# Designing a minibinder against a putative bacteriophage protein from Burkholderiales

Target sequence: MSELVEISGQQYRIGRLDAKRQFHVARRLAPLLAGLGGALKGEAKGFAEMVSPIAEALAKMSDEDTDYVLDTCLLVVQRQSGQGWQSVMVKNGGLLFQDIDLPAMLQLTVAVIQQNLGSFFPAGPSPASTAAA

Starting binder: SSEEEWTEEAKKLMREILELVKEKYGEEAYEEVKKQFEKFLKSGNYTKLLILMYITRLLINLA

In silico complex, binder last:
């Protein structure tokens, strides 16, 4: 279930979101997932048309929704520290490791989404298209 | 870390992604994607800009 991810020389363990948290993350990501799904189904006529709906969805996403997705995902991420594992974030706090920059934070968040919401993700190994493939 | 260093790193990432778009999908795609990136840059929405850049890089690999 958990997968190890290495970022900038640090080892991270990706935990599980419970079903309620998965729903609320997926709900807030729904516009982005819709845009991505359209792109993967080949509805876009070119690369720019693949990106544009995603950019539009991001522009409409509230800061609250963005923060919820980032925080909820990072709360299940742990970093190897000595012989143990330490959470990278605590509830109502920020990141506990100051060397985690924005790109690393986003990579970790994507890893959580892929592992926990892979069945909702149009870009998975089996496309979300329910048409006969 | 300094704000100037972070900005330089973000600019480098943006150019790298846009160059890949141009090489794989041509000049028109480059200009349109650049326009989307600049929309977020001008509004000061740097977090969403980086998210869009990351998603764009992933989409490049989908061919």
């Amino acid at each position: 279930m958990s997968e190890l991810v290495e970022i900038s020389g640090q080892q991270y363990r990706i935990g599980r979101l419970d079903a309620k948290r998965q729903f609320h993350v997926a709900r807030r990501l729904a516009p982005l997932l819709a845009g991505l799904g359209g792109a993967l189904k080949g509805e876009a006529k070119g690369f720019a048309e693949m990106v544009s709906p995603i950019a539009e969805a991001l522009a409409k996403m509230s800061d609250e929704d963005t923060d919820y997705v980032l925080d909820t995902c990072l709360l299940v991420v742990q970093r190897q520290s000595g012989q143990g594992w330490q959470s990278v974030m605590v509830k109502n706090g920020g990141l506990l490791f100051q060397d985690i920059d924005l790109p690393a934070m986003l990579q970790l968040t994507v890893a959580v989404i892929q592992q926990n919401l892979g069945s909702f993700f149009p870009a998975g190994p089996s496309p979300a298209s329910t048409a006969a493939a | 870390s300094s704000e100037e260093e972070w900005t330089e790193e973000a600019k480098k990432l943006m150019r790298e992604i846009l160059e890949l778009v141009k090489e794989k999908y041509g000049e028109e795609a480059y200009e349109e994607v650049k326009k989307q990136f600049e929309k977020f840059l001008k509004s000061g929405n740097y977090t969403k800009l980086l998210i869009l850049m990351y998603i764009t890089r992933l989409l490049i690999n989908l061919a």

Nothing here was tested at the bench: all structures and effects on binding are computed predictions.

## Candidate 1

In the starting binder, our template, Q36 in helix 2 rests on target A55, and T47 in helix 3 grazes target L102. Do Q36I and T47L strengthen predicted binding?

Result: Yes, it strengthens, and this candidate becomes the template. I36 meets target S52, while L47 brushes target T66, L70 and L102. Binder V33 and L52 gain contacts with target A48 and I54, respectively. Greasier side chains may suit these largely nonpolar surfaces, though neither replacement is tested alone.

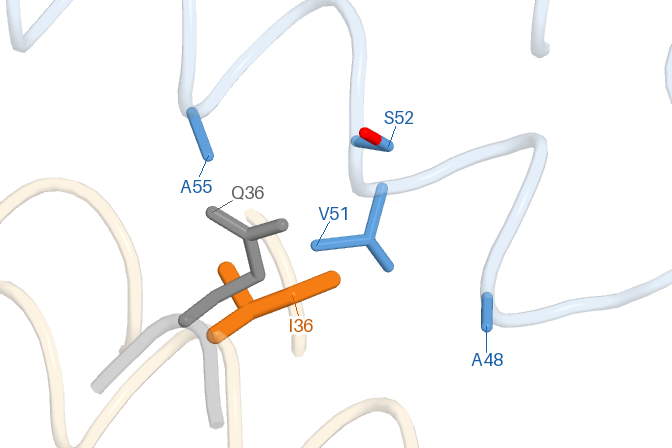
Q36I beside target A48, V51, S52 and A55, with the old side chain gray, the new one orange and target residues blue. Dashes in these pictures mark polar contacts in a single prediction; the discussion ignores those that don't recur across predictions.

## Candidate 2

Binder E9 in helix 1 skims target P103, and L59 in helix 3 lies against target F47 and M50. Do E9K and L59A compromise predicted binding?

Result: Yes, severely, so the template stays. K9 has no stable contact. A59 keeps the same neighbors but probably fills less of the hydrophobic space between them. The charge reversal at position 9 could also contribute.

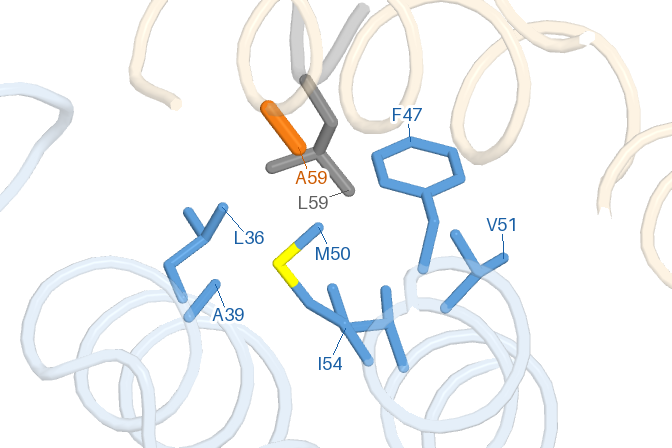
L59A among target L36, A39, F47, M50, V51 and I54.

## Candidate 3

Binder E5 in helix 1 has no lasting contact, while L50 in helix 3 leans on target L102. Would you expect E5R and L50G to make the binder stick better?

Result: Yes, predicted binding improves, and both are carried forward. R5 hydrogen-bonds to the backbone of target Q98. G50 only grazes target L102 and L106, but binder L47 settles onto target T66 and L70. Arginine's reach and the room left by glycine may both help.

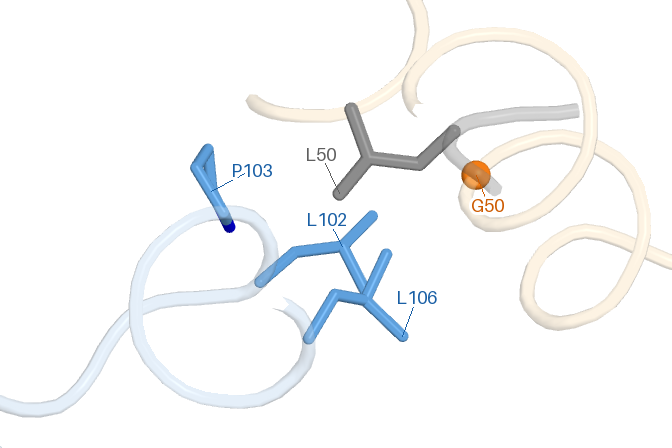
L50G near target L102, P103 and L106.

## Candidate 4

Binder Y25 in helix 1 touches target F47, and M53 in helix 3 has no steady partner on the target. Do Y25Q and M53A strengthen predicted binding?

Result: Yes, and this is the new template. Q25 keeps target F47, and A53 still makes no contact. Elsewhere, binder R5 hydrogen-bonds to the backbone of target I100, and binder E9 settles against target L102 and bonds to its backbone. The benefit may be indirect, through how helix 1 sits.

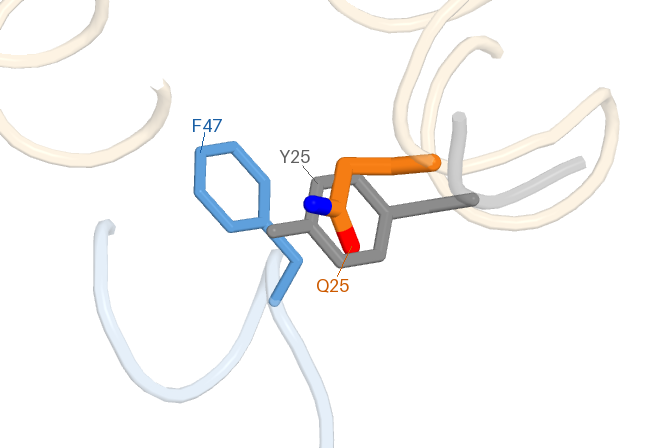
Y25Q next to target F47.

## Candidate 5

In binder helix 3, I51 nestles against target L58 and L106, and I60 against target F47. Do I51D and I60M compromise predicted binding?

Result: Yes, drastically, and both are dropped. The complex cannot be placed reliably, so the new contacts are unknown. Burying a charged aspartate among leucines is a likely cost, although M60 cannot be cleared.

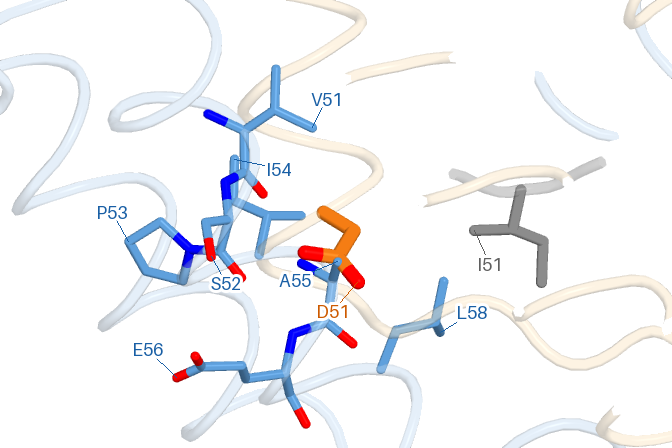
I51D laid onto the earlier design's pose, with target V51, S52, P53, I54, A55, E56 and L58.

## Candidate 6

Binder E32 in helix 2 contacts target A48, and L62, at the end of helix 3, just reaches target L40. Should E32D and L62Q help the binder stick?

Result: No, predicted binding stays roughly where it was, as does the template. D32 keeps target A48, and Q62 rests on target L40. Both positions seem peripheral enough to accept polar side chains.

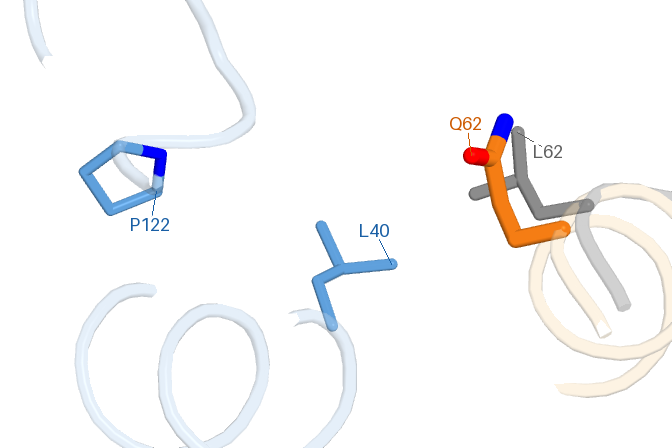
L62Q with target L40 and P122.

## Candidate 7

In binder helix 3, L52 sits on target A55 and I55 on target I54. Do L52I and I55F strengthen predicted binding?

Result: No, it stays about the same, and neither is kept. I52 spreads across target V51, I54 and A55, while F55 has no stable contact. A gain and a loss may cancel, or both may be minor.

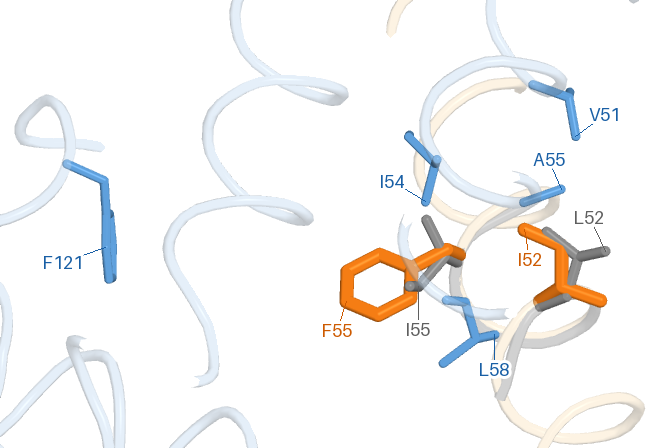
L52I and I55F near target V51, I54, A55, L58 and F121.

## Candidate 8

In binder helix 3, Y54 covers target P103, L106 and Q107, while I60 touches target F47. Do Y54Q and I60A compromise predicted binding?

Result: Yes, and the template stands. Q54 retains only target L106. A60 still meets target F47, but binder L59 loses target I54. Both side chains shrink, so less buried nonpolar surface is a plausible cause.

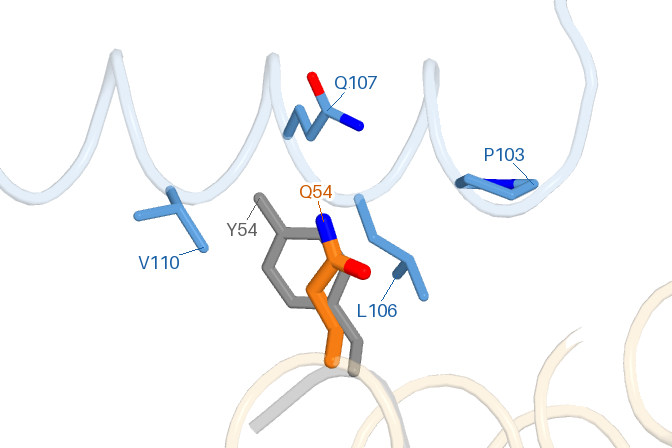
Y54Q facing target P103, L106, Q107 and V110.

## Candidate 9

Binder I36 now lies on target V51 and S52, and binder L52 on target A55. Would you expect I36T and L52I to improve the grip?

Result: No, predicted binding hardly moves, and neither is adopted. T36 only brushes target V51, S52 and A55. I52 again reaches target V51, I54 and A55, while binder K48 stops packing against target M61. A second neutral outcome suggests that position 52 accepts either isomer.

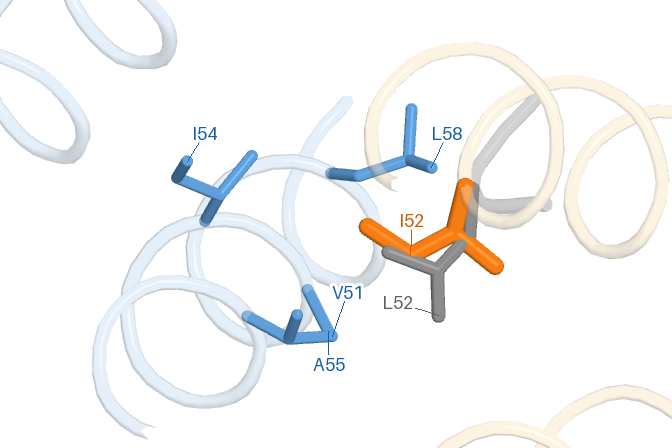
L52I beside target V51, I54, A55 and L58.

## Candidate 10

In binder helix 1, W6 spans target L95, D101, L102 and M105, and Q25 touches target F47. Do W6V and Q25N strengthen predicted binding?

Result: No, it is about level, so the template remains. V6 merely skims target L102, and N25 keeps target F47. Despite its broad footprint, the tryptophan appears dispensable.

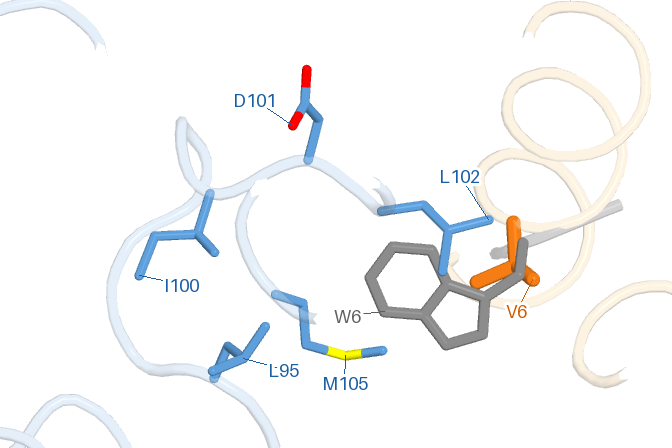
W6V near target L95, I100, D101, L102 and M105.

## Candidate 11

Binder E9 lies against target D101 and L102, bonding to the L102 backbone, and binder I51 contacts target L58 and L106. Do E9R and I51Y compromise predicted binding?

Result: Yes, heavily, and both are discarded. R9 keeps only target D101. Y51 adds target T66 and L70, yet binder R5, W6 and I36 each lose a contact. The missing backbone bond could be responsible, as could a ring too bulky for this site.

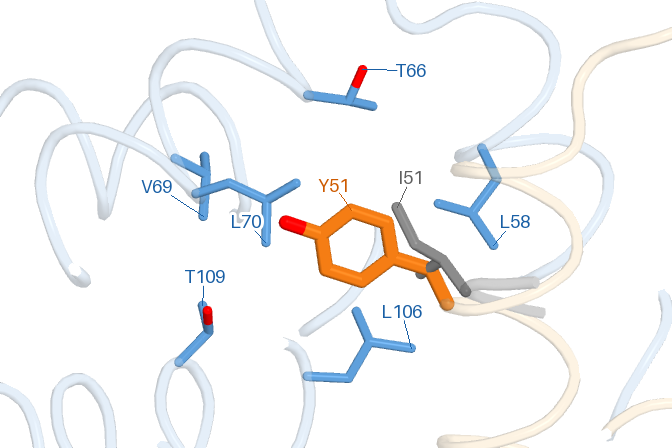
I51Y among target L58, T66, V69, L70, L106 and T109.

## Candidate 12

Binder R5 hydrogen-bonds to the backbone of target Q98 and I100, and binder L47 covers target T66 and L70. Should R5Y and L47S make the binder stick better?

Result: No, predicted binding worsens, and the template holds. Y5 only grazes that target loop, and S47 hardly reaches target T66. Binder I36 and Y54 also shed contacts. Losing both a polar anchor and a hydrophobic contact probably explains the decline.

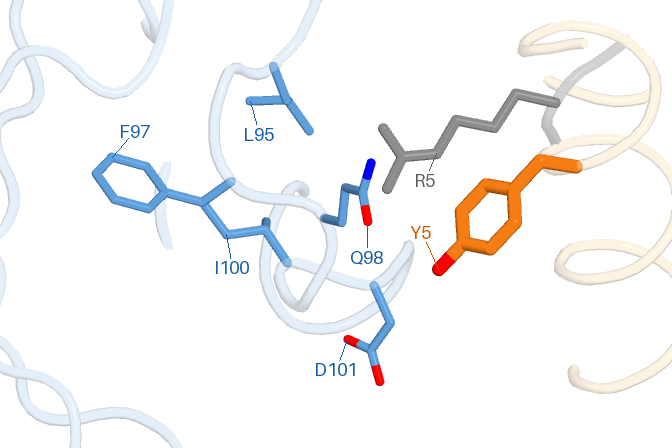
R5Y beside target L95, F97, Q98, I100 and D101.

## Candidate 13

Binder W6 spans target L95, D101, L102 and M105, binder L62 skims target L40, and the binder's terminal A63 has no steady contact. Do W6M, L62A and A63Q strengthen predicted binding?

Result: Yes, and all three enter the template. M6 keeps only target L102, A62 has no lasting contact, and Q63 reaches target M50. Binder R5 loses its bond to target I100. The new terminal contact may help, but the contacts alone do not explain the gain.

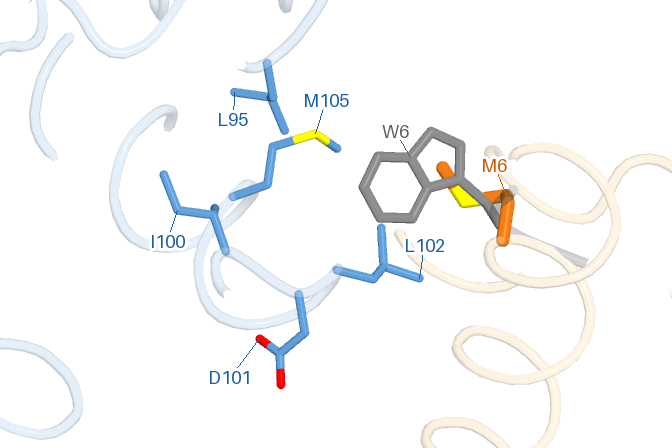
W6M near target L95, I100, D101, L102 and M105.

## Candidate 14

Binder M6 touches target L102, while binder E9 contacts target D101 and L102 and bonds to the latter's backbone. Do M6V and E9W compromise predicted binding?

Result: Yes, sharply, so neither is kept. V6 retains target L102. W9 lies across target L102, P103 and L106 without the hydrogen bond, and binder L13, I36 and L47 each lose a partner. Since valine at position 6 was tolerated in candidate 10, E9W is the likelier cause.

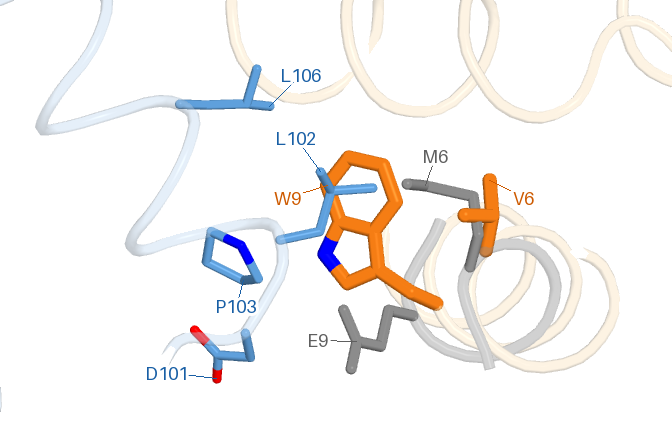
E9W and M6V with target D101, L102, P103 and L106.

## Candidate 15

Binder Q25 touches target F47, and binder L59 is surrounded by target F47, M50, V51 and I54. Would you expect Q25M and L59E to improve the grip?

Result: No, predicted binding gets worse, and the template is unchanged. M25 keeps target F47, but E59 loses target M50 and V51. A carboxylate probably suits this oily patch poorly, even though binder R5 gains a hydrogen bond to target Q98.

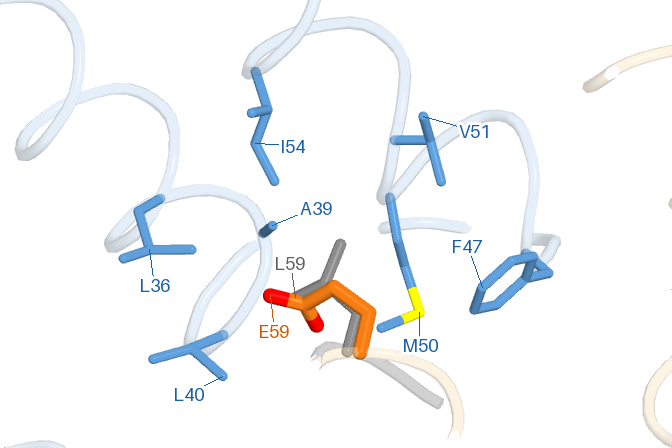
L59E among target L36, A39, L40, F47, M50, V51 and I54.

## Candidate 16

Binder A10 in helix 1 grazes target L102, and binder I36 rests on target V51 and S52. Do A10V and I36S strengthen predicted binding?

Result: No, it weakens, and both are dropped. V10 presses on target L102, while binder E9 loses its packing and backbone bond there. S36 only brushes target A55. Valine may crowd out E9, or serine may be too small where threonine was tolerated.

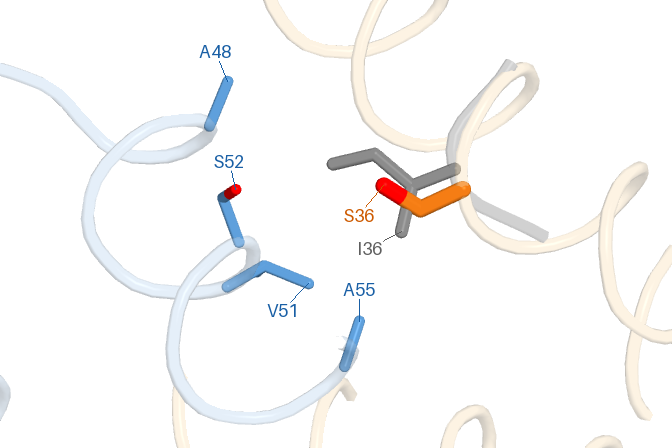
I36S beside target A48, V51, S52 and A55.

## Candidate 17

In binder helix 3, L47 covers target T66 and L70, while L58 and A62 have no stable contacts. Do L47K, L58K and A62I compromise predicted binding?

Result: Yes, greatly, and the template stays. K47 forms a salt bridge with target D67 and keeps target L70, K58 meets target P127, and I62 meets target L40. However, binder E9, I36 and I51 stop packing against target L102, V51 and L106, respectively. The new contacts apparently fail to repay that loss.

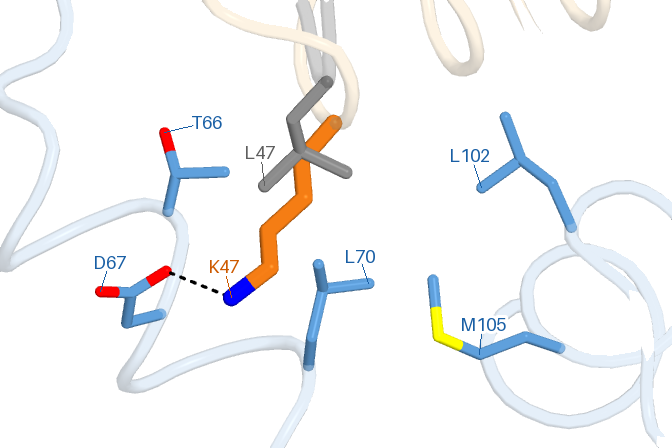
L47K near target T66, D67, L70, L102 and M105.

## Candidate 18

Binder E32 contacts target A48, and binder L58 has no steady partner. Should E32P and L58F help the binder stick?

Result: No, predicted binding is much as before, and neither is adopted. P32 keeps target A48, and F58 reaches target L36, L40 and T130. That gain may be offset as binder I36 loses target V51 and binder L47 loses target T66.

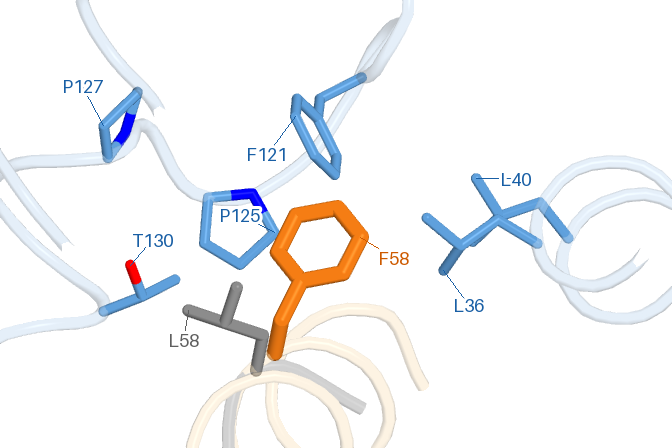
L58F with target L36, L40, F121, P125, P127 and T130.

## Candidate 19

Binder R5 and E9 bond to the backbone of target Q98 and L102, respectively, and binder L59 sits among target F47, M50, V51 and I54. Do R5T, E9M and L59F strengthen predicted binding?

Result: No, it gets far weaker, and none is kept. T5 has no stable contact, and M9 touches target D101 and L102 without a hydrogen bond. F59 adds target L36 and A39. Losing both backbone bonds may outweigh the extra packing, or the ring itself may fit poorly.

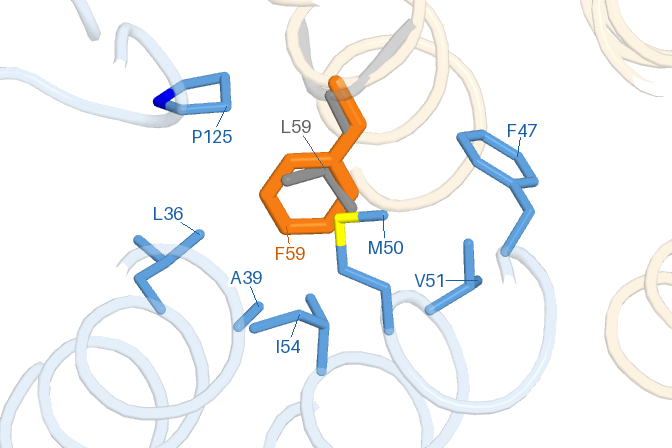
L59F among target L36, A39, F47, M50, V51, I54 and P125.

## The final design

Candidate 13 is the best overall, with a confidently modelled interface and far better predicted binding than the start. It carries E5R, W6M, Y25Q, Q36I, T47L, L50G, M53A, L62A and A63Q.

Final binder: SSEERMTEEAKKLMREILELVKEKQGEEAYEEVKKIFEKFLKSGNYLKLGILAYITRLLINAQ

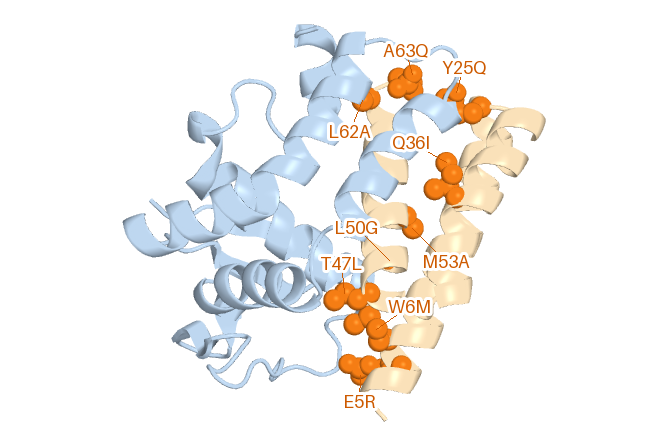
The whole final complex, with the target pale blue, the binder pale orange and side chains that differ from the start as orange spheres.

## What this target wants

The predictions favor a hydrophobic helix 3, though replacements always came in groups, so individual roles are inferred. Binder L47 covers target T66 and L70, I51 meets target L58 and L106, and L59 fills the patch around target F47 and M50. Medium aliphatic side chains look best here, with tyrosine at 54 against target L106 and Q107. Binder V21, V33, T56 and I60 also surround target F47, while I36 and F40 line the target helix from V51 to A59.

Backbone hydrogen bonds appear to complete the interface: binder R5 to target Q98, binder E9 to target L102, and binder K48, never varied, to target L58 and M61. Every candidate replacing E9 fares far worse. Binder positions 6, 25, 32, 52 and 62 seem more forgiving.

The predictions argue against charge at binder positions 47, 51 and 59, against shrinking 47, 54 or 59, and against trading the backbone bonds for more packing. Aromatic rings at 9, 51 or 59 reach more of the target, yet each appears in a design predicted to bind far worse.